Nanobody design against a Mycobacteriales short-chain dehydrogenase

The target is a short-chain dehydrogenase from Mycobacteriales, possibly one domain of it: MDLGLRDARAVVVGGGRGMGLATARCLADDGARVAVVARTAADLDRATDDLARRGSPDALGLVADACDEQRIEQVFAELGERWGGELNILINTAGPDVQGSFAELTDEQ

The starting nanobody, numbered sequentially along its chain: QVQLQESGGGLVQPGGSLRLSCAASGSTSSIYLMGWYRQPPGKQREWVATIRRDGGTNYADSVKGRFAISRDNAKNTVYLQMNDLKPEDTAVYYCNAWSYKGISWGQGTQVTVSS

The two are predicted to dock like this:
């Protein structure tokens, strides 16, 4: 990543509220494509609308439990297919059983 | 659950036009965007175009200016108008629908651009 976040393809797990949503908003403000993962559709509806208004060119939401590895792998596969490959940024703000709270580049989790 | 049915594929000459249709049925009120992907022979499936519930559209660079996505909300149907078709557009075209609970896919319709 050498041109800031304008080309970023970011996934924010736990991005429907709190710190995750705040992080997703910052990414959207910078023009990143942002997918938010959370447990409830209502949170995602509000979040994706907000991210789109802030300037994200592709604001997406999918319901998933961060502890459901199969579901999370499916989410990443669908986003990779949509965005044409690698995610640039993975942010996980869900639960203590997931390490650190900030940016990790990966094809899988 | 959402079911998607594509139609409109076929054989067309380079420079020609084709219109694909995708009808959605089932639990369609939860869909917040629909779109098209394509899988060229021997290649991975790739995104083509998306239309959001509010009417906003987005296109892959390779089709921008030649393809147009639209929807008829009364029929729960999304269309892909494909103009100035090239041999590189040959693929199986898949409709999909995104809801927050999951993504639904159609069965695909073949588009072949050949002399």
């Amino acid at each position: 990543m050498d041109l800031g976040l304008r080309d970023a393809r970011a996934v924010v797990v736990g991005g429907g509220r709190g710190m995750g949503l705040a992080t997703a908003r910052c990414l959207a403000d910078d023009g990143a494509r942002v997918a938010v993962v959370a447990r409830t559709a209502a949170d995602l509806d509000r979040a994706t609308d907000d991210l789109a208004r802030r300037g994200s060119p592709d604001a997406l939401g999918l319901v998933a439990d961060a502890c459901d590895e199969q579901r999370i792998e499916q989410v990443f596969a669908e986003l990779g297919e949509r965005w044409g490959g690698e995610l640039n940024i993975l942010i996980n703000t869900a639960g203590p059983d997931v390490q650190g709270s900030f940016a990790e580049l990966t094809d899988e989790q | 659950q959402v079911q998607l049915q594509e139609s409109g594929g076929g054989l067309v000459q380079p420079g020609g036009s084709l219109r694909l249709s995708c009808a959605a049925s089932g639990s369609t009120s939860s869909i917040y965007l629909m779109g098209w992907y394509r899988q060229p022979p021997g290649k991975q499936r790739e995104w083509v175009a998306t239309i959001r519930r509010d009417g906003g559209t987005n296109y892959a660079d390779s089709v921008k200016g030649r393809f147009a996505i639209s929807r008829d909300n009364a029929k729960n149907t999304v269309y892909l108008q494909m103009n100035d078709l090239k041999p590189e557009d040959t693929a199986v075209y898949y409709c999909n629908a995104w809801s927050y609970k999951g993504i639904s896919w159609g069965q695909g319709t073949q588009v072949t651009v050949s002399s």

All structures and effects described here come from a structural model, so they are predictions that no measurement has verified.

I103→V — predicted call: no real difference. In the binder's CDR3, I103 lies against target L62 and E78. Valine, shorter by one carbon, keeps E78 but lets go of L62, while binder W98 picks up a contact with E78. The loss and gain may roughly cancel, and the mutation is not carried forward.

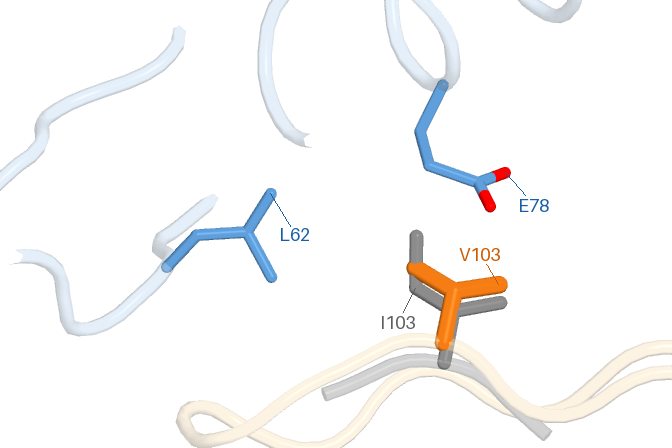
I103→V beside target L62 and E78, with the old side chain in gray, the new one in orange and the target's residues in blue. Only one of the repeated predictions is pictured each time, with dashes for its possible hydrogen bonds; the description keeps to bonds found in a majority of the models.

Against the target, Y100→K makes for a much worse predicted binder. Y100, in CDR3, rests against target A41, L44, D45 and G61, hydrogen-bonds to D45 and T48, and pairs its backbone with that of V63. The lysine mutant cannot be placed on the target with confidence. Lysine could in principle pair with D45, but a flexible, charged chain is probably a poor substitute for a flat ring between helix and strand. Tyrosine stays.

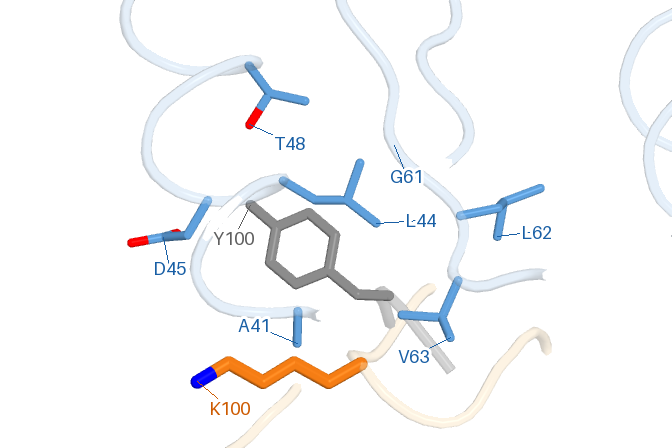
Y100→K laid onto the earlier design's pose, with target A41, L44, D45, T48, G61, L62 and V63.

Binding is evaluated for T50→D, which is predicted to help. T50, in the binder's CDR2, makes a hydrogen bond to R82 on a target helix, and aspartate turns this into a salt bridge. The likely benefit is a negative charge facing the arginine on a side chain of similar reach. This mutant becomes the best design so far.

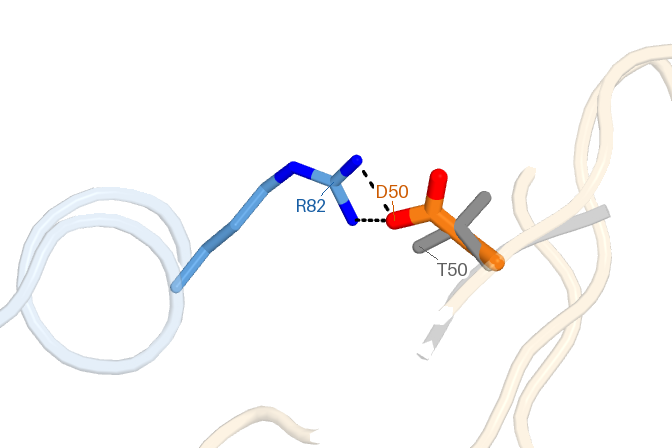
T50→D with target R82.

Introduced into this binder, Y100→H is a predicted setback for binding. Histidine keeps the backbone pairing with target V63 and still lies against L44, D45 and G61, but it loses A41 and the hydrogen bonds to D45 and T48. The smaller ring appears to fill the site without matching the reach of tyrosine and its hydroxyl. The mutation is dropped.

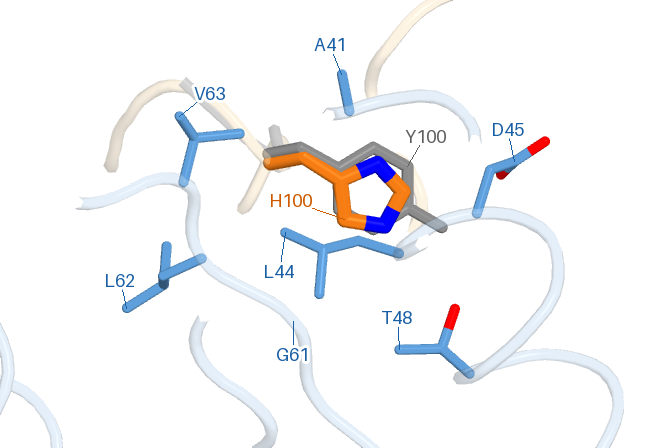
Y100→H with target A41, L44, D45, T48, G61, L62 and V63.

Predicted binding to the target under Y32→L/Y100→D is severely impaired. Y32, in the binder's CDR1, lies against target L60 and G61 and hydrogen-bonds to the G61 backbone, so both original tyrosines meet the same strand. The model finds no reliable binding mode for the double mutant. Leucine cannot make a side-chain hydrogen bond, and aspartate would replace a ring with a negative charge near target D45. Either could matter, and their effects cannot be separated here. Neither is kept.

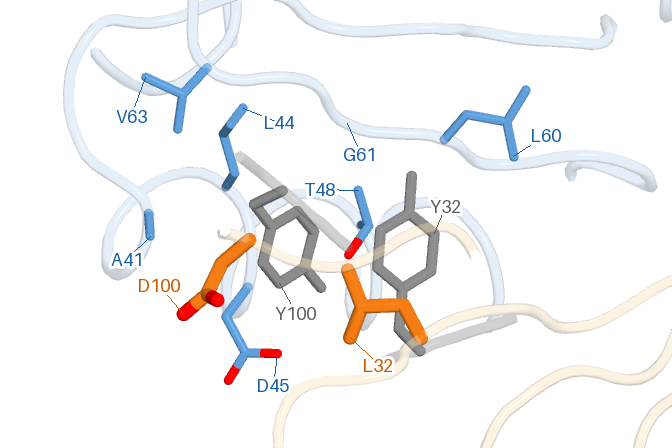
Y32→L/Y100→D laid onto the earlier design's pose, with target A41, L44, D45, T48, L60, G61 and V63.

Here W98→E is examined. Predicted binding to the target is greatly diminished by it. The binder's CDR3 tryptophan covers target L60, L62 and L79 and lies against R82, bridging a strand and a helix. With glutamate, the position of the binder becomes uncertain. Any attraction to R82 probably cannot make up for removing a broad ring and putting a charge among leucines. W98 stays.

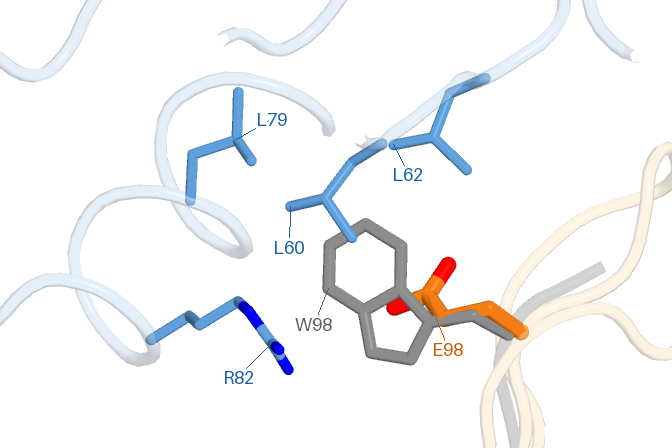
W98→E laid onto the earlier design's pose, with target L60, L62, L79 and R82.

D50→K — predicted call: much worse. Binder D50 forms the salt bridge with target R82, and lysine reverses its charge while lengthening the side chain. No dependable complex is modelled. Repulsion from the arginine is the natural inference, perhaps with crowding as well, and aspartate is retained.

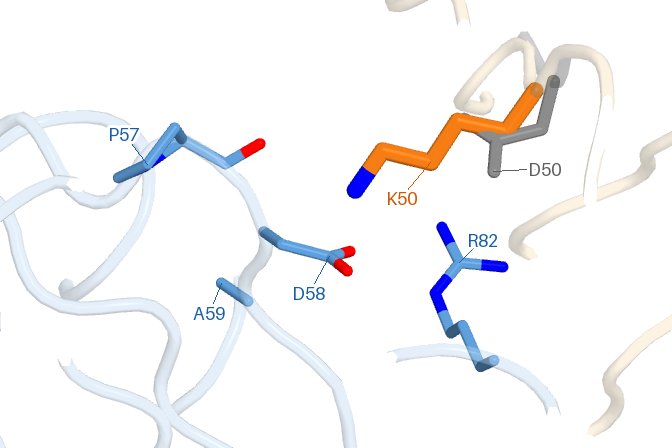
D50→K laid onto the earlier design's pose, with target P57, D58, A59 and R82.

Against the target, G102→E makes for a better predicted binder. The CDR3 glycine only grazes target L62 and R71, and the glutamate has no persistent contact with the target, so the contacts do not explain the gain. Replacing glycine may restrict the loop's flexibility, or the charge may suit the neighborhood of R71, but both ideas are conjecture. The mutant is now the best design so far.

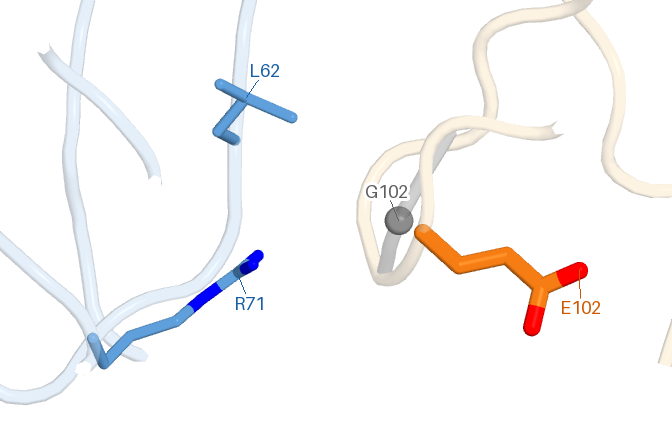
G102→E with target L62 and R71.

Binding is evaluated for Y32→M/K101→R, which is predicted to hurt it badly. Binder Y32 touches target L60 and hydrogen-bonds to the G61 backbone. Binder K101, in CDR3, lies against target V63 and hydrogen-bonds through its own backbone to R71. The mutant has no trustworthy placement. Methionine lacks tyrosine's ring and hydroxyl, whereas arginine keeps the charge of lysine, which makes position 32 the more obvious suspect. The pair does not prove that, and both mutations are discarded.

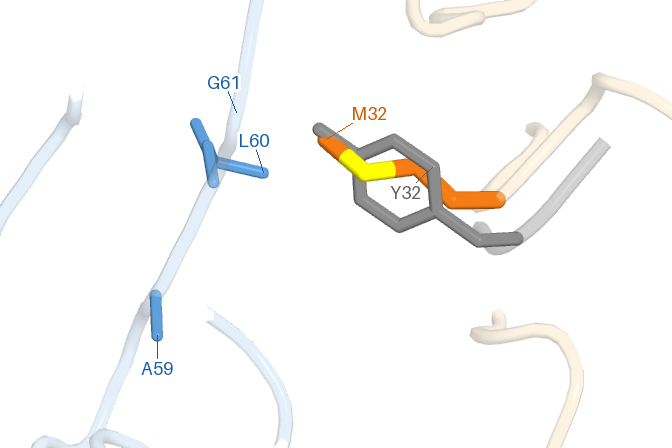
The Y32→M mutation with target A59, L60 and G61.

Introduced into this binder, I103→K is a setback for predicted binding. Lysine still touches target E78, but forms no salt bridge with it and loses isoleucine's contact with L62. Other packing goes too: binder Y37 with target R82, binder W98 with target L79, and binder W105 with target E81. Since valine also lost L62 at no clear cost, this wider loosening along the helix is the likelier explanation. Isoleucine remains.

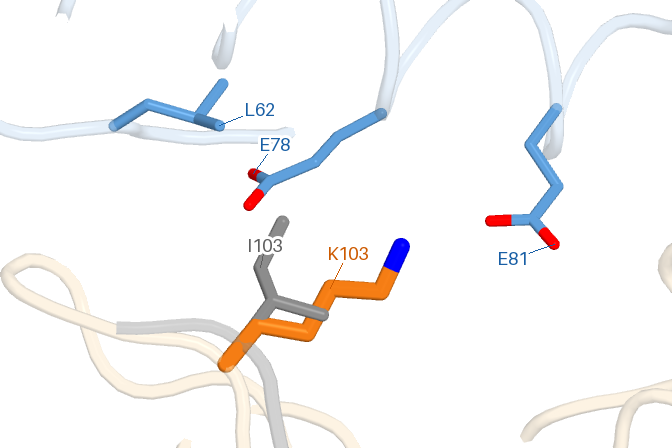
I103→K with target L62, E78 and E81.

Predicted binding to the target under D50→E is impaired. Glutamate preserves the salt bridge with target R82, but its extra carbon brings the negative charge close to target D58. Binder R52 also ends up near the like-charged target R82. The position seems to need a suitable length as well as a suitable charge, with aspartate reaching the arginine while staying clear of the neighboring acid. D50 is kept.

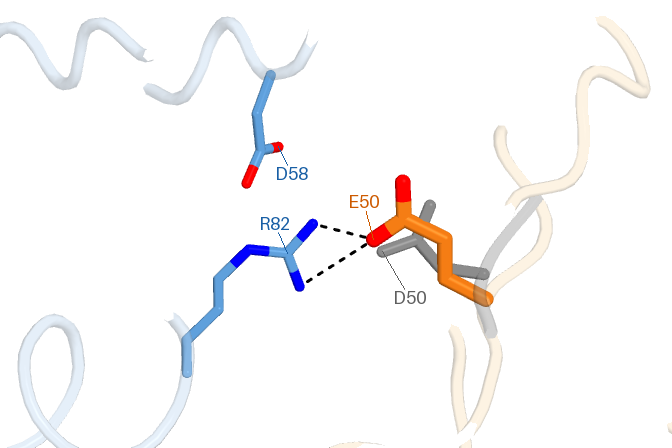
D50→E with target D58 and R82.

Here D50→Y is examined. Binding to the target is predicted to be sharply diminished by it. Tyrosine removes the charge that pairs with target R82, and the model can no longer settle on a complex. Lost charge alone is an unlikely explanation, because the neutral threonine of the starting binder is accommodated. The ring is probably too bulky for this spot, and the mutation is dropped.

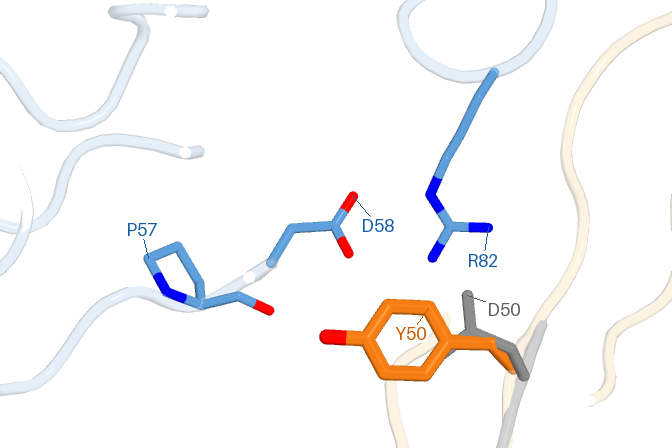
D50→Y laid onto the earlier design's pose, with target P57, D58 and R82.

Y100→H, now in the binder carrying D50 and E102 — predicted call: worse. This time histidine retains the packing against target A41, L44, D45 and G61 and the backbone pairing with V63. It also hydrogen-bonds to the D45 side chain and to the backbones of D45 and G61. Tyrosine's hydrogen bond to T48 is still missing, which suggests that bonds made elsewhere do not replace it. Y100 stays.

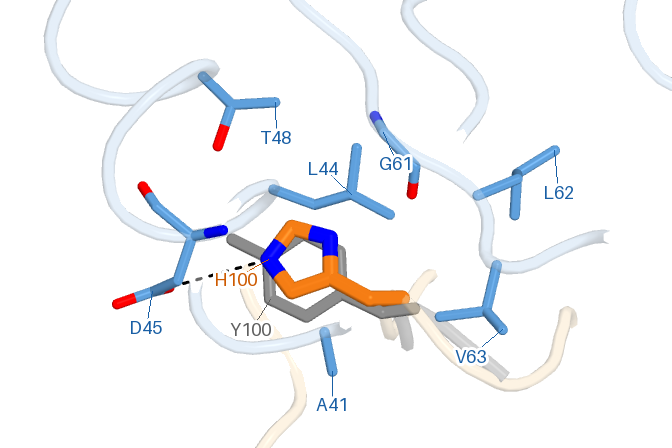
Y100→H with target A41, L44, D45, T48, G61, L62 and V63.

Against the target, G56→R makes for a better binder in the model. The CDR2 glycine has no stable contact with the target, and arginine only brushes target A52. Meanwhile binder R52 comes near target R82, a pairing of like charges that would not be expected to help. These contacts leave the improvement unexplained. The mutant takes over as the best design so far.

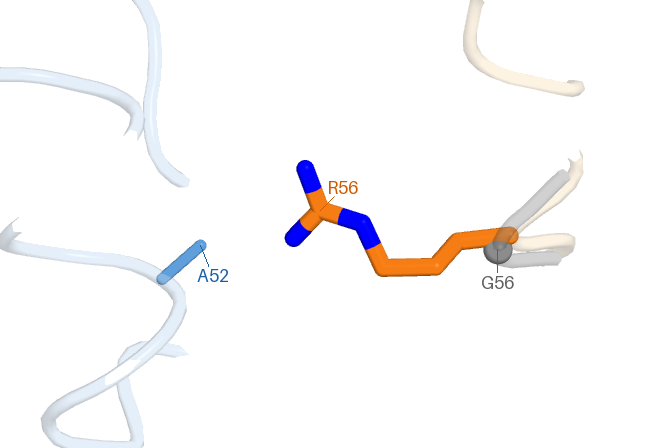
G56→R with target A52.

Binding is evaluated for Y100→H with binder R56 in place, and the mutation is predicted to hurt it greatly. Histidine keeps tyrosine's packing partners and the V63 backbone pairing, and again hydrogen-bonds to target D45 and the backbones of D45 and G61. It touches T48 but makes no hydrogen bond to it, a loss common to all the histidine mutants. Binder R52 also moves away from target R82 and loses a salt bridge with target D58, and that broken bridge may contribute to the larger penalty. Tyrosine is retained.

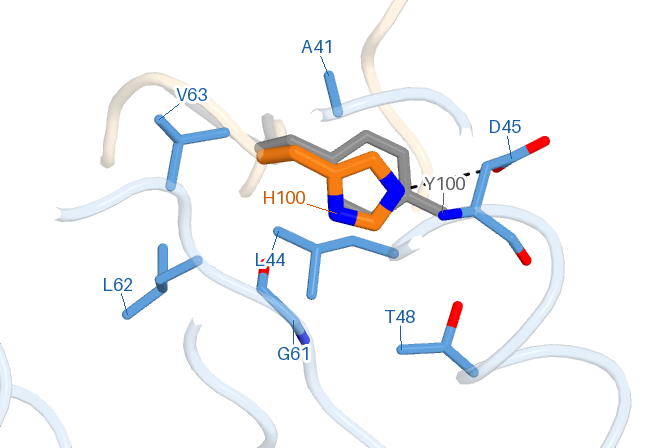
Y100→H with target A41, L44, D45, T48, G61, L62 and V63.

Introduced into this binder, Y32→V is a large predicted setback for binding. Y32 hydrogen-bonds to the backbone of target G61, whereas valine makes no lasting contact with the target. Binder Y100 loses its hydrogen bond to target T48 as well, so Y32 may help hold the other tyrosine in position. This single mutation shows that replacing Y32 can be costly by itself, consistent with the double mutants containing leucine or methionine there. It is not kept.

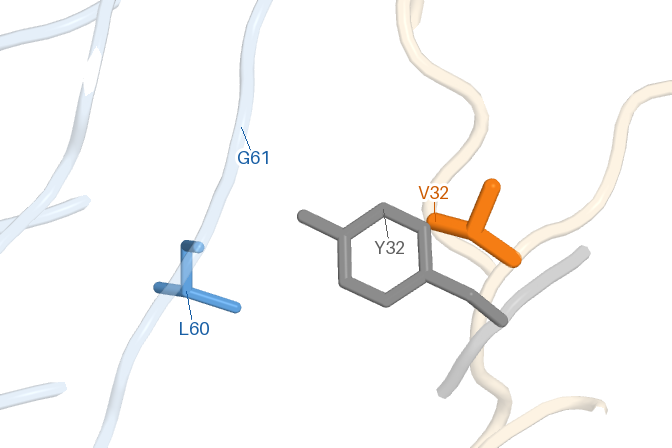
Y32→V with target L60 and G61.

Binding to the target under I103→L is predicted to be impaired. Leucine keeps the contact with target E78 but loses L62, and binder W105 comes away from target E81, as it does with lysine at 103. Leucine and isoleucine are equal in size and both hydrophobic, so shape is the probable cause. Isoleucine and valine branch at the beta carbon, which may suit the local backbone and the seating of W105. The mutation is discarded.

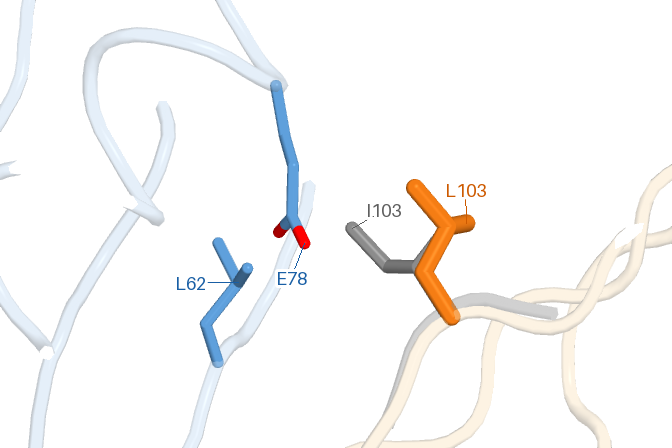
I103→L with target L62 and E78.

Here N58→D/I103→V is examined. Predicted binding to the target is enhanced by the pair. In CDR2, binder N58 hydrogen-bonds to the backbone of target P57, while the aspartate replacing it has no regular contact with the target. V103 holds both of isoleucine's partners, target L62 and E78. Binder W98 gains packing against E78 and binder W105 gains a hydrogen bond to it, although binder R45 loses its packing against target E81. A closer fit around E78 may account for the gain. However, valine alone was neutral in the starting binder and N58→D is not tested alone, so neither can take the credit. Both are carried into the best design so far.

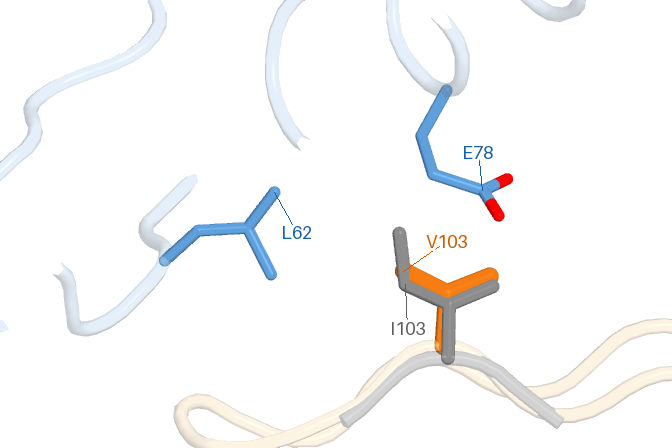
The I103→V mutation with target L62 and E78.

W98→L — predicted call: far worse. In this design the binder's tryptophan spans target L60, L62, E78, L79 and R82, and with leucine the model gives no convincing complex. Together with the glutamate mutant, this suggests that hydrophobicity is not enough and that the site needs the broad, flat surface of the indole ring. W98 is retained.

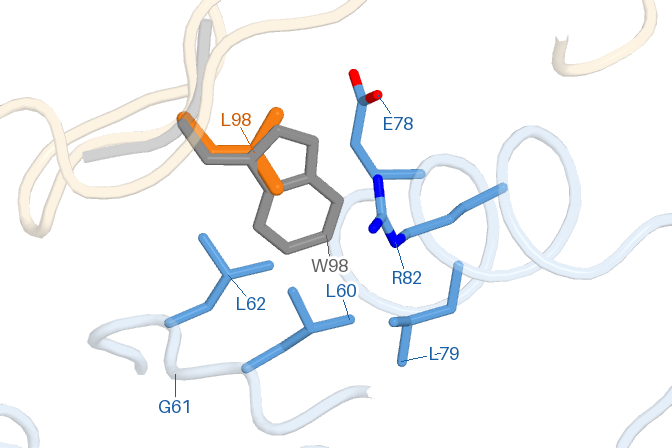
W98→L laid onto the earlier design's pose, with target L60, G61, L62, E78, L79 and R82.

The best design overall carries T50→D/G56→R/N58→D/G102→E/I103→V. It is predicted to bind far better than the starting nanobody, and its interface is modelled with confidence.

Its sequence is: QVQLQESGGGLVQPGGSLRLSCAASGSTSSIYLMGWYRQPPGKQREWVADIRRDGRTDYADSVKGRFAISRDNAKNTVYLQMNDLKPEDTAVYYCNAWSYKEVSWGQGTQVTVSS

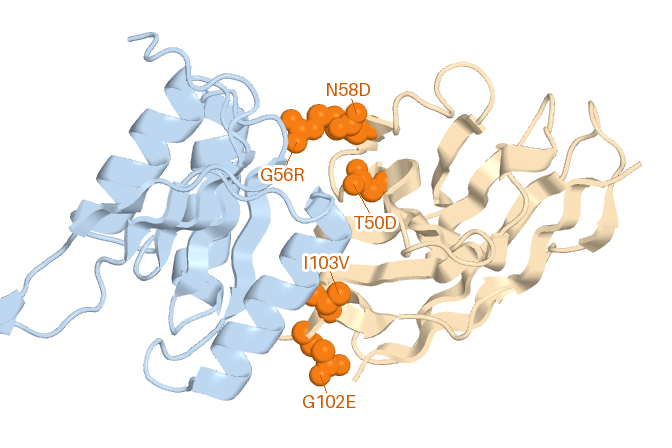
The whole final complex, with the target in pale blue, the binder in pale orange and the side chains that differ from the start as orange spheres.

For this target, the predictions favor a binder that sets aromatic side chains along the strand from L60 to V63 and against the helices on either side. Binder position 98 calls for tryptophan, covering target L60, L62 and L79 and reaching E78 and R82. Position 100 calls for tyrosine, which fits against target A41, L44 and G61, hydrogen-bonds to D45 and T48, and pairs its backbone with V63. Tyrosine is also favored at binder position 32, where it bonds to the target's G61 backbone.

Around these rings, the model prefers a short acid, aspartate, at binder position 50 facing target R82, and a beta-branched hydrophobic residue, valine or isoleucine, at 103 beside target L62 and E78. Further support comes from binder R52 with target D58 and the A59 backbone, binder K101 with target V63 and R71, and the framework residues Y37, R45 and W105 along the target helix bearing E78, E81 and R82. None of these supporting residues is mutated alone, so their individual importance is unknown. Binder R56 and E102 improve predicted binding with little or no direct contact, and binder D58 is supported only in combination with V103.

The predictions argue against smaller or charged replacements for the binder's aromatics at 32, 98 and 100, including histidine at 100 even when it forms hydrogen bonds of its own. They also disfavor a positive charge, a bulky ring or a longer acid at 50, and lysine or leucine at 103.